The target is the head-tail joining protein from Halomonas.

Target sequence: MSFSDLSDRLDEAVMEHLADTQSGTYTPATGDPVTLPVIVERDVERTVGGYQGTVVERRTELSVLLADLPDAKRGETITVGSDTWVLETPLANDGRWITWKVKPERP

Starting nanobody, numbered sequentially along its chain: EVQLVESGGGLVQAGGSLRLFCAASGFTISSYLVAWLRQAPGKRREWVALIRKNGSTKYADSVKDRFTISRDNAKNTVSLQMNSLKPEDTAIYFCARYSPGYGVLWGQGTQVTVSS

All structures and binding effects described here come from computational prediction rather than measurement.

## Tyr102 to Arg

The first variant changes the binder's Tyr102 to Arg. This CDR3 tyrosine rests against the target's Arg46, Glu61, Ala92 and Thr99 and hydrogen-bonds to Arg59 and Glu61. The binder with Arg102 is predicted to underperform the starting sequence, which remains the working design. The arginine forms a salt bridge with Glu61 but brings its positive charge close to Arg46 and Arg59. Repulsion and the loss of the ring probably outweigh the new pairing.

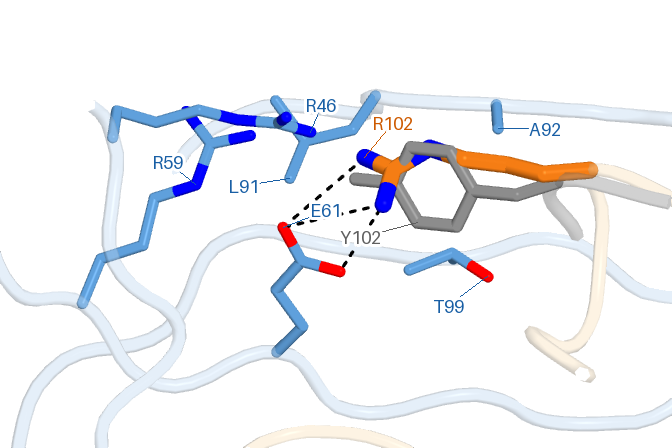
Tyr102 to Arg, with the old side chain gray, the new one orange, and target residues including Arg46, Arg59 and Glu61 blue. Each close-up shows one of several predicted models, with close polar atoms joined by dashes; a bond that most other predictions lack is treated as absent in the text.

## Tyr98 to Arg

The binder's Tyr98, also in CDR3, lies against Met15 and Glu16 of the target helix. Against the target, Tyr98 to Arg makes for a worse binder in the prediction and is set aside. The arginine touches the target's Ala19 instead, and the binder's Ser31 loses its contacts with Glu45 and Arg46. A flexible, charged chain seems a poor replacement for a ring covering methionine.

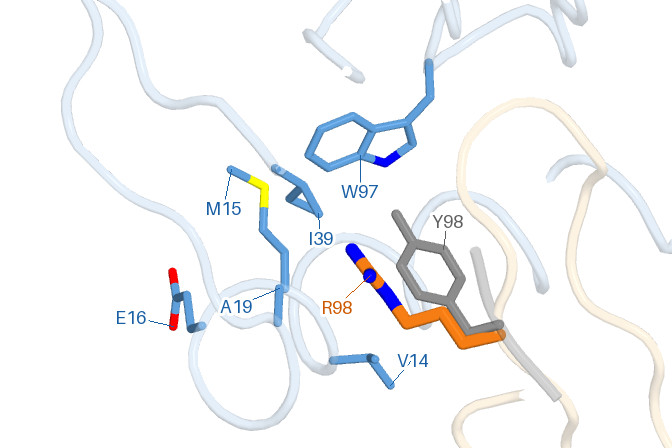
Tyr98 to Arg, near the target's Met15, Glu16 and Ala19.

## Tyr102 to Ala

Changing the binder's Tyr102 to Ala removes the ring and hydroxyl that reach the target's Arg59 and Glu61. In comparison to the working design, this variant shows a predicted loss of affinity and is dropped. Alanine makes no lasting target contact, and the neighboring Gly101 loses its backbone-to-backbone hydrogen bonds with the target's Asn93 and Asp94. The tyrosine may therefore also help position the loop.

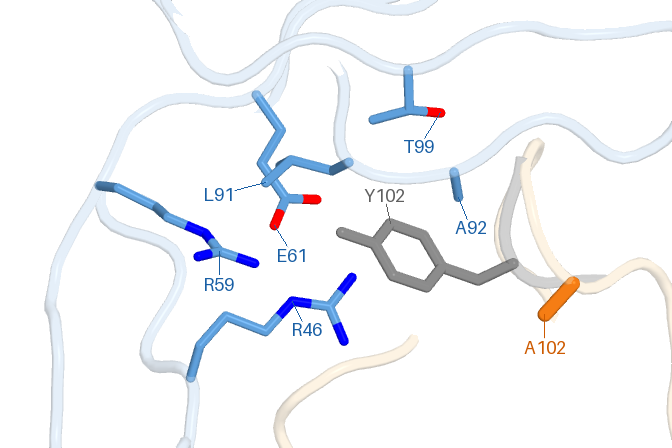
Tyr102 to Ala, with the target's Arg46, Arg59, Glu61 and Ala92.

## Tyr102 to Lys

The binder's Tyr102 to Lys places a flexible amine where the ring meets the target's Arg46, Arg59 and Glu61. Here the substitution sharply lowers predicted binding, so tyrosine stays. The complex cannot be modelled with confidence, leaving no reliable contacts to interpret. Repulsion from the target's arginines is plausible, but does not explain why lysine fares worse than arginine.

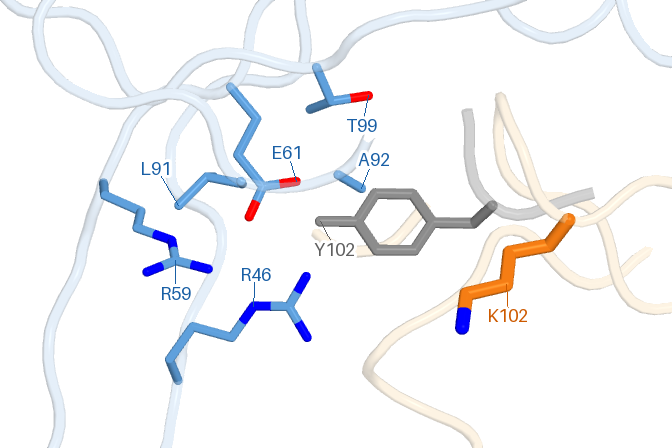
Tyr102 to Lys, with the target's Arg46, Arg59 and Glu61.

## Arg52 to Asn

In CDR2, the binder's Arg52 leans on the target's Asp20 and forms a salt bridge with it. With Arg52 to Asn, the binder is expected to bind about as tightly, and the working design is unchanged. The binder shifts position: Asn52 meets the target's His17, and the binder's Leu33 reaches Val14. New contacts may offset those lost, suggesting that this salt bridge is dispensable here.

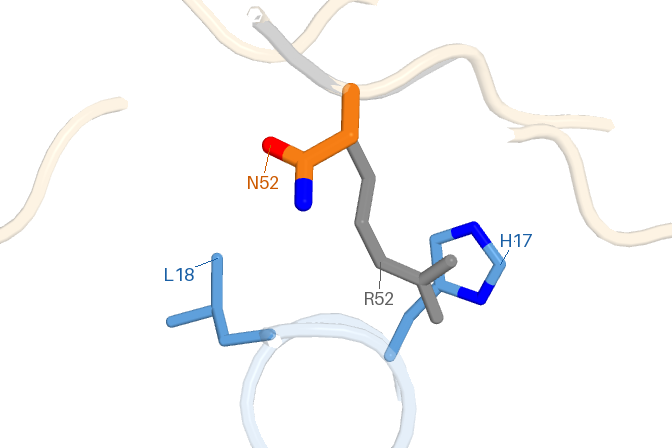
Arg52 to Asn beside the target's His17 and Leu18, with the old binder overlaid on the new pose.

## Tyr102 to Gly

The binder's Tyr102 to Gly removes the whole side chain from its site among the target's Arg46, Glu61 and Ala92. The binder with Gly102 is predicted to underperform the working design and is not kept. Glycine has no stable target contact, and the binder's Ser31 lets go of Glu45 and Arg46. With both small and positively charged replacements falling short, the site appears to favor a large, neutral side chain that can hydrogen-bond.

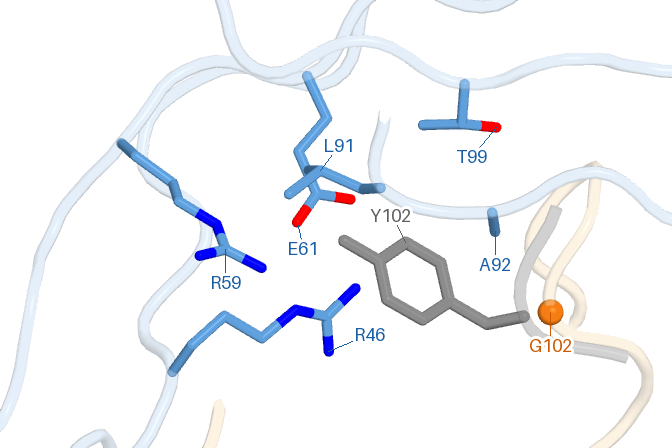
Tyr102 to Gly, with the target's Arg46, Glu61, Ala92 and Thr99.

## Phe27 to His

The binder's Phe27, in CDR1, only grazes the target's Thr47. Against the target, Phe27 to His makes for an essentially unchanged binder in the prediction, and phenylalanine is retained. Histidine brushes Thr47 just as lightly. So peripheral a contact probably has little to gain or lose from a more polar ring.

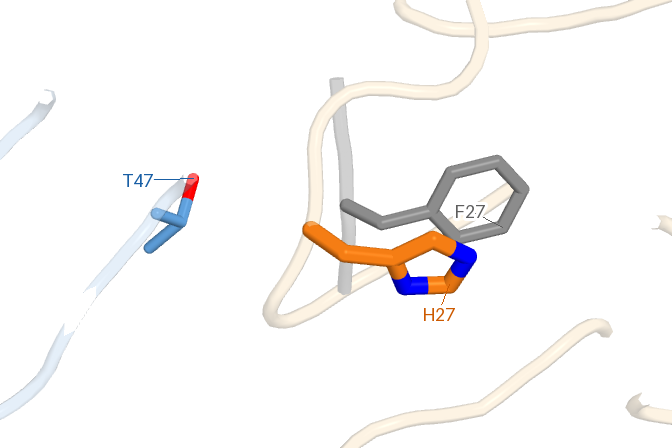
Phe27 to His, beside the target's Thr47.

## Tyr98 to Leu

The binder's Tyr98 to Leu puts an aliphatic side chain in place of the ring lying on the target's Met15 and Glu16. In comparison to the working design, the variant shows a computed loss of affinity and is discarded. The binder moves, Leu98 settles on the target's Val14, and the binder's Ser31 separates from Glu45 and Arg46. Hydrophobicity alone seems insufficient to hold the original arrangement.

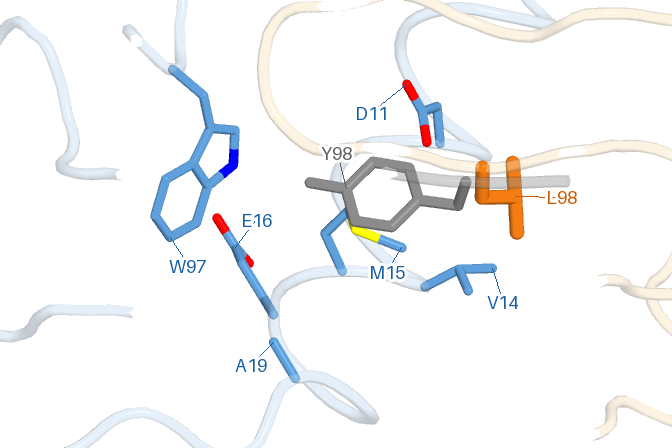
Tyr98 to Leu, with the target's Val14, Met15 and Glu16.

## Arg97 to Tyr

The binder's Arg97, near the base of CDR3, has no persistent contact with the target. Here Arg97 to Tyr lowers predicted binding, so arginine stays. Tyrosine makes no lasting contact either, yet the binder's Ser31 loses its hold on the target's Glu45 and Arg46. Direct contacts at position 97 do not explain the result, although an effect on loop shape is possible.

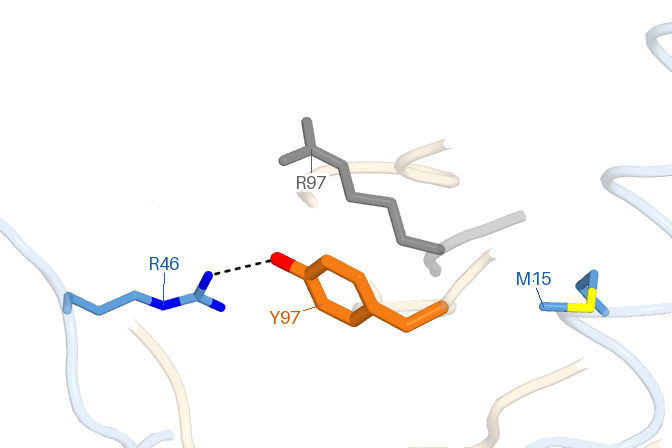
Arg97 to Tyr, with the target's Met15 and Arg46.

## Tyr98 to Val

The binder's Tyr98 to Val swaps the ring over the target's Met15 and Glu16 for a short, branched group. With valine, the binder is expected to bind less tightly, and the working design stands. The pose changes, Val98 meets the target's Leu18, and the binder's Ser31 again detaches. Arginine, leucine and valine all abandon Met15 and Glu16, which suggests that the broad ring seats the binder on the helix.

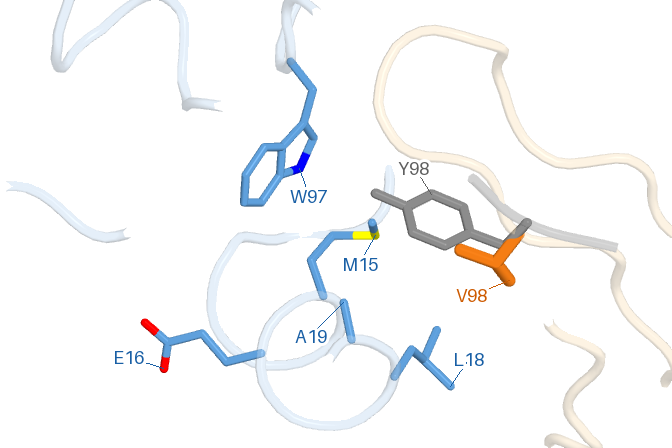
Tyr98 to Val, with the target's Met15, Glu16 and Leu18.

## Phe27 to Met and Tyr32 to Trp

This variant combines two CDR1 substitutions, Phe27 to Met and Tyr32 to Trp. The original residues only skim the target's Thr47 and Arg46, respectively. The binder with both is predicted to outbind the working design and takes its place.

Met27 remains marginal, while Trp32 lies against Arg46. The binder's Gly26 and Thr28 gain hydrogen bonds to the target's Thr47 and Glu45, though some contacts with the helix disappear. Tryptophan's large ring suits an arginine's positive charge, but neither substitution is tested alone, so the credit belongs to the pair.

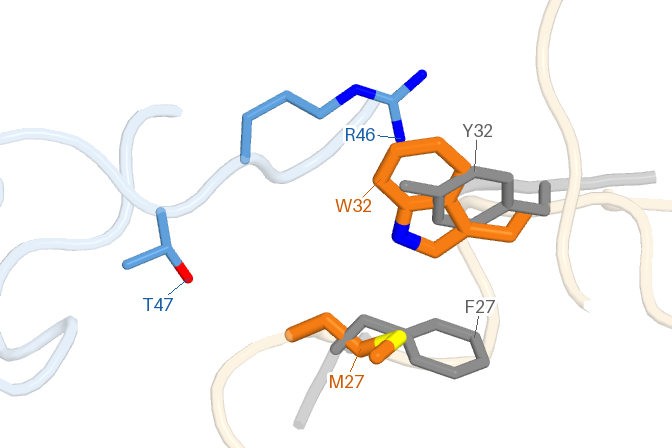
Phe27 to Met and Tyr32 to Trp, beside the target's Arg46 and Thr47.

## Lys53 to Val

The binder's Lys53, in CDR2, rests on the target's Val44 in the working design. In the starting complex it paired with Glu41 and lay near Arg46. Against the target, Lys53 to Val makes for a much better predicted binder, which becomes the working design.

Val53 sits against Glu41, and on the helix the binder's Ala35 regains Met15 while its Arg45 recovers a salt bridge with Asp11. A compact, neutral side chain may fit this strand surface without the cost of burying a charge, letting the rest of the binder settle.

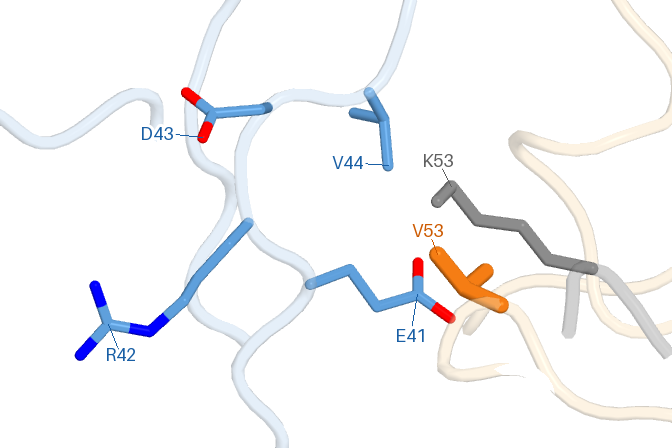
Lys53 to Val, near the target's Glu41 and Val44.

## Leu33 to Trp

The binder's Leu33, in CDR1, touches the target's Met15 and Ala19. In comparison to the working design, the binder carrying Leu33 to Trp shows a predicted loss of affinity and is set aside. Tryptophan keeps both contacts, reaches Ile39 and hydrogen-bonds to Glu41. However, the binder shifts, losing the contact between its Ala35 and Met15 and the salt bridge between its Arg45 and Asp8. The extra bulk probably gains local contacts at the expense of overall fit.

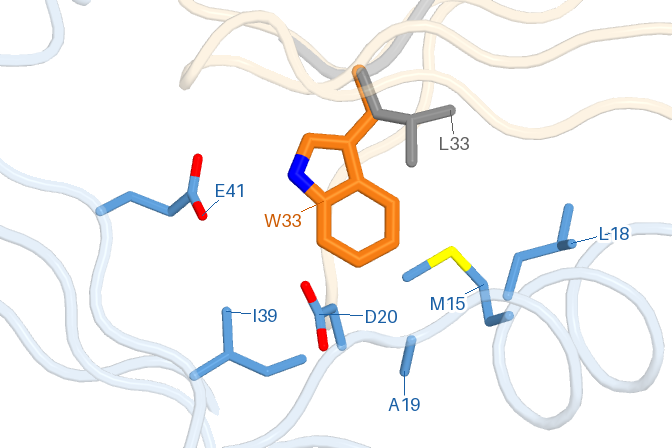
Leu33 to Trp, among the target's Met15, Ala19, Ile39 and Glu41.

## Ser31 to Arg and Trp32 to Ile

Two CDR1 neighbors change together, Ser31 to Arg and Trp32 to Ile. Ser31 touches the target's Val44 and Glu45 and hydrogen-bonds to Glu45 and Arg46, while Trp32 covers Arg46. Here the pair greatly lowers predicted binding, and neither is kept.

Arg31 contacts the target's Asp43 and forms a salt bridge with Glu45, but approaches the positive Arg58. Ile32 makes no sustained contact. Losing the close fit along this strand is a likely cause, though the two effects cannot be separated.

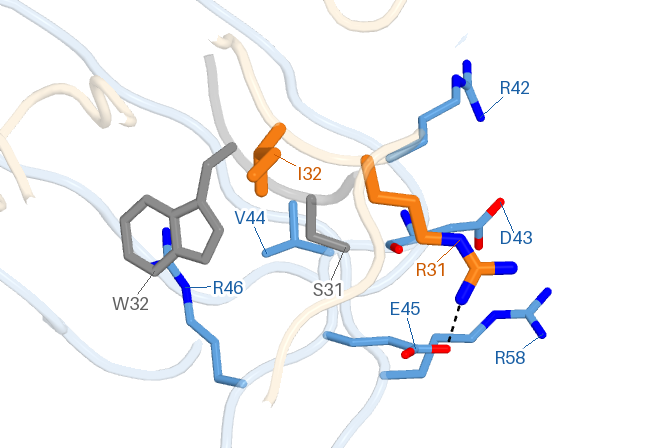
Ser31 to Arg and Trp32 to Ile, with the target's Asp43, Glu45, Arg46 and Arg58.

## Gly101 to Tyr

The binder's Gly101, in CDR3, hydrogen-bonds through its backbone to the target's Asp94. With Gly101 to Tyr, the binder is expected to bind less tightly, so the working design is unchanged. The ring contacts the target's Ala92 and Thr99, but the Asp94 bond disappears, as do hydrogen bonds from the binder's Ser99 to Arg46 and from its Pro100 to Thr99. A side chain this large may displace the loop.

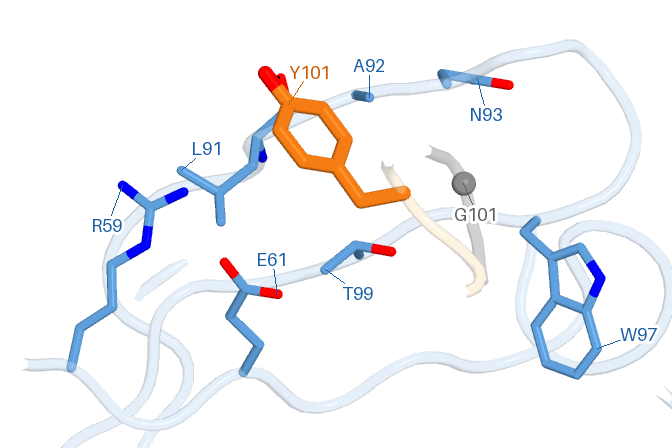
Gly101 to Tyr, with the target's Ala92, Trp97 and Thr99.

## Gly101 to Ala

The binder's Gly101 to Ala adds only a methyl group to the residue bonded to the target's Asp94. The binder with Ala101 is predicted to outbind the working design and replaces it. Alanine also gives up the Asp94 bond, but nestles against the target's Ala92 and Trp97, and the binder's Pro100 keeps its hydrogen bond to Thr99. The methyl group seems to fill a space too small for tyrosine, and may stiffen the loop.

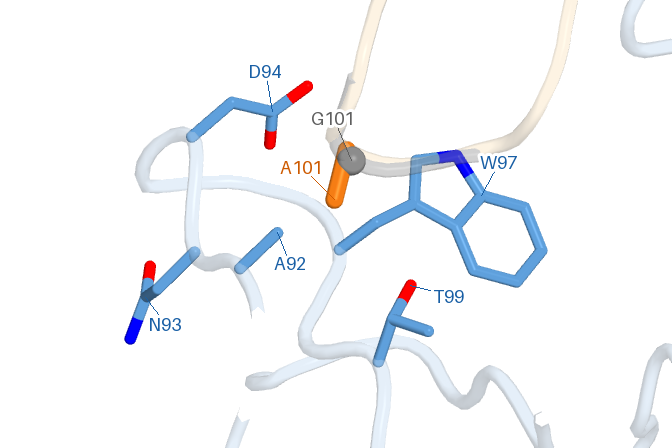
Gly101 to Ala, near the target's Ala92, Asp94 and Trp97.

## Arg52 to Asn and Ser99 to Arg

This variant pairs Arg52 to Asn in CDR2 with Ser99 to Arg in CDR3. Arg52 now touches the target's Asp20 and hydrogen-bonds to the backbone of Leu18, while Ser99 hydrogen-bonds to Glu41. Against the target, the combination makes for a far worse predicted binder and is dropped.

Asn52 has no stable contact. Arg99 touches the target's Val44 and pairs with Glu61, but sits near the positive Arg46. The earlier neutral result for Asn52 casts suspicion on Arg99, although that result came from a different working design.

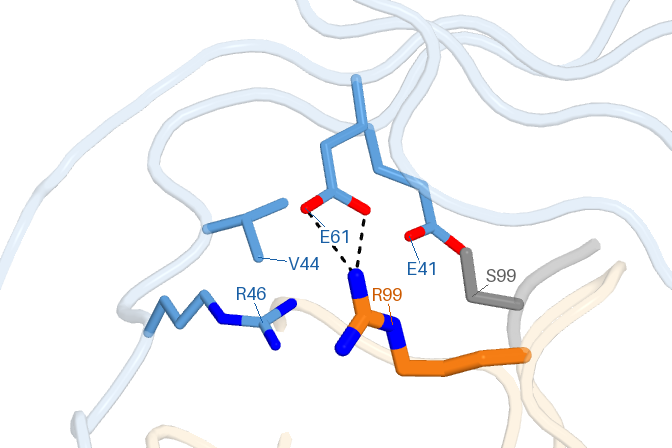
Ser99 to Arg, with the target's Glu41, Val44, Arg46 and Glu61.

## The resulting design

The best design overall carries Phe27 to Met, Tyr32 to Trp, Lys53 to Val and Gly101 to Ala. It is predicted to bind far better than the starting nanobody, through a confidently modelled interface.

Final sequence: EVQLVESGGGLVQAGGSLRLFCAASGMTISSWLVAWLRQAPGKRREWVALIRVNGSTKYADSVKDRFTISRDNAKNTVSLQMNSLKPEDTAIYFCARYSPAYGVLWGQGTQVTVSS

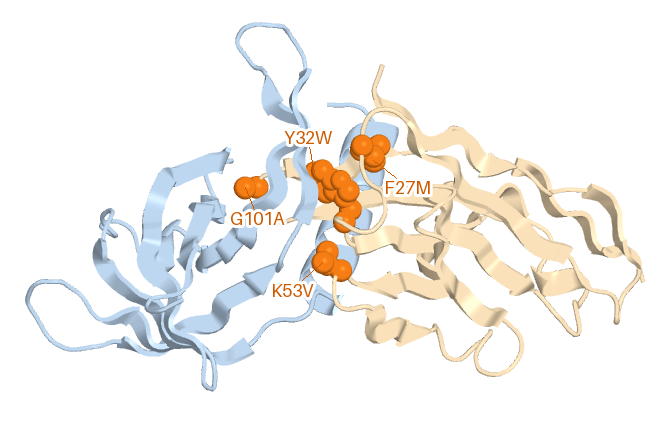
The final complex, with the target pale blue, the binder pale orange and the substituted side chains as orange spheres.

## What the target favors

The predictions favor a binder that holds the target's helix and strands together. On the helix, the binder's Leu33, Ala35, Tyr98 and Trp106 surround Met15, while Trp47 and Leu50 cover Leu18. Position 98 does best with its tyrosine ring, and position 33 prefers leucine to the bulkier tryptophan. Positive charge fits at the acidic end, where the framework's Arg44 and Arg45 pair with the target's Asp11, and Arg45 also with Asp8.

On the strands, the predictions favor mostly neutral side chains of well-matched size. These are the binder's Ser31 along the target's Glu45 and Arg46, Trp32 (introduced with Met27) over Arg46, and a compact Val53 against Glu41 and Val44. In CDR3, Pro100 and a small Ala101 meet the target's Trp97, while Tyr102 supplies a ring and hydrogen bonds at Arg59 and Glu61.

The predictions argue against adding positive charge near the target's Arg46, Arg58 or Arg59, even when a glutamate offers a salt bridge. They also disfavor replacing Tyr98 or Tyr102 with the nonaromatic residues tried, exchanging Arg97 for tyrosine, and putting large rings at positions 33 or 101.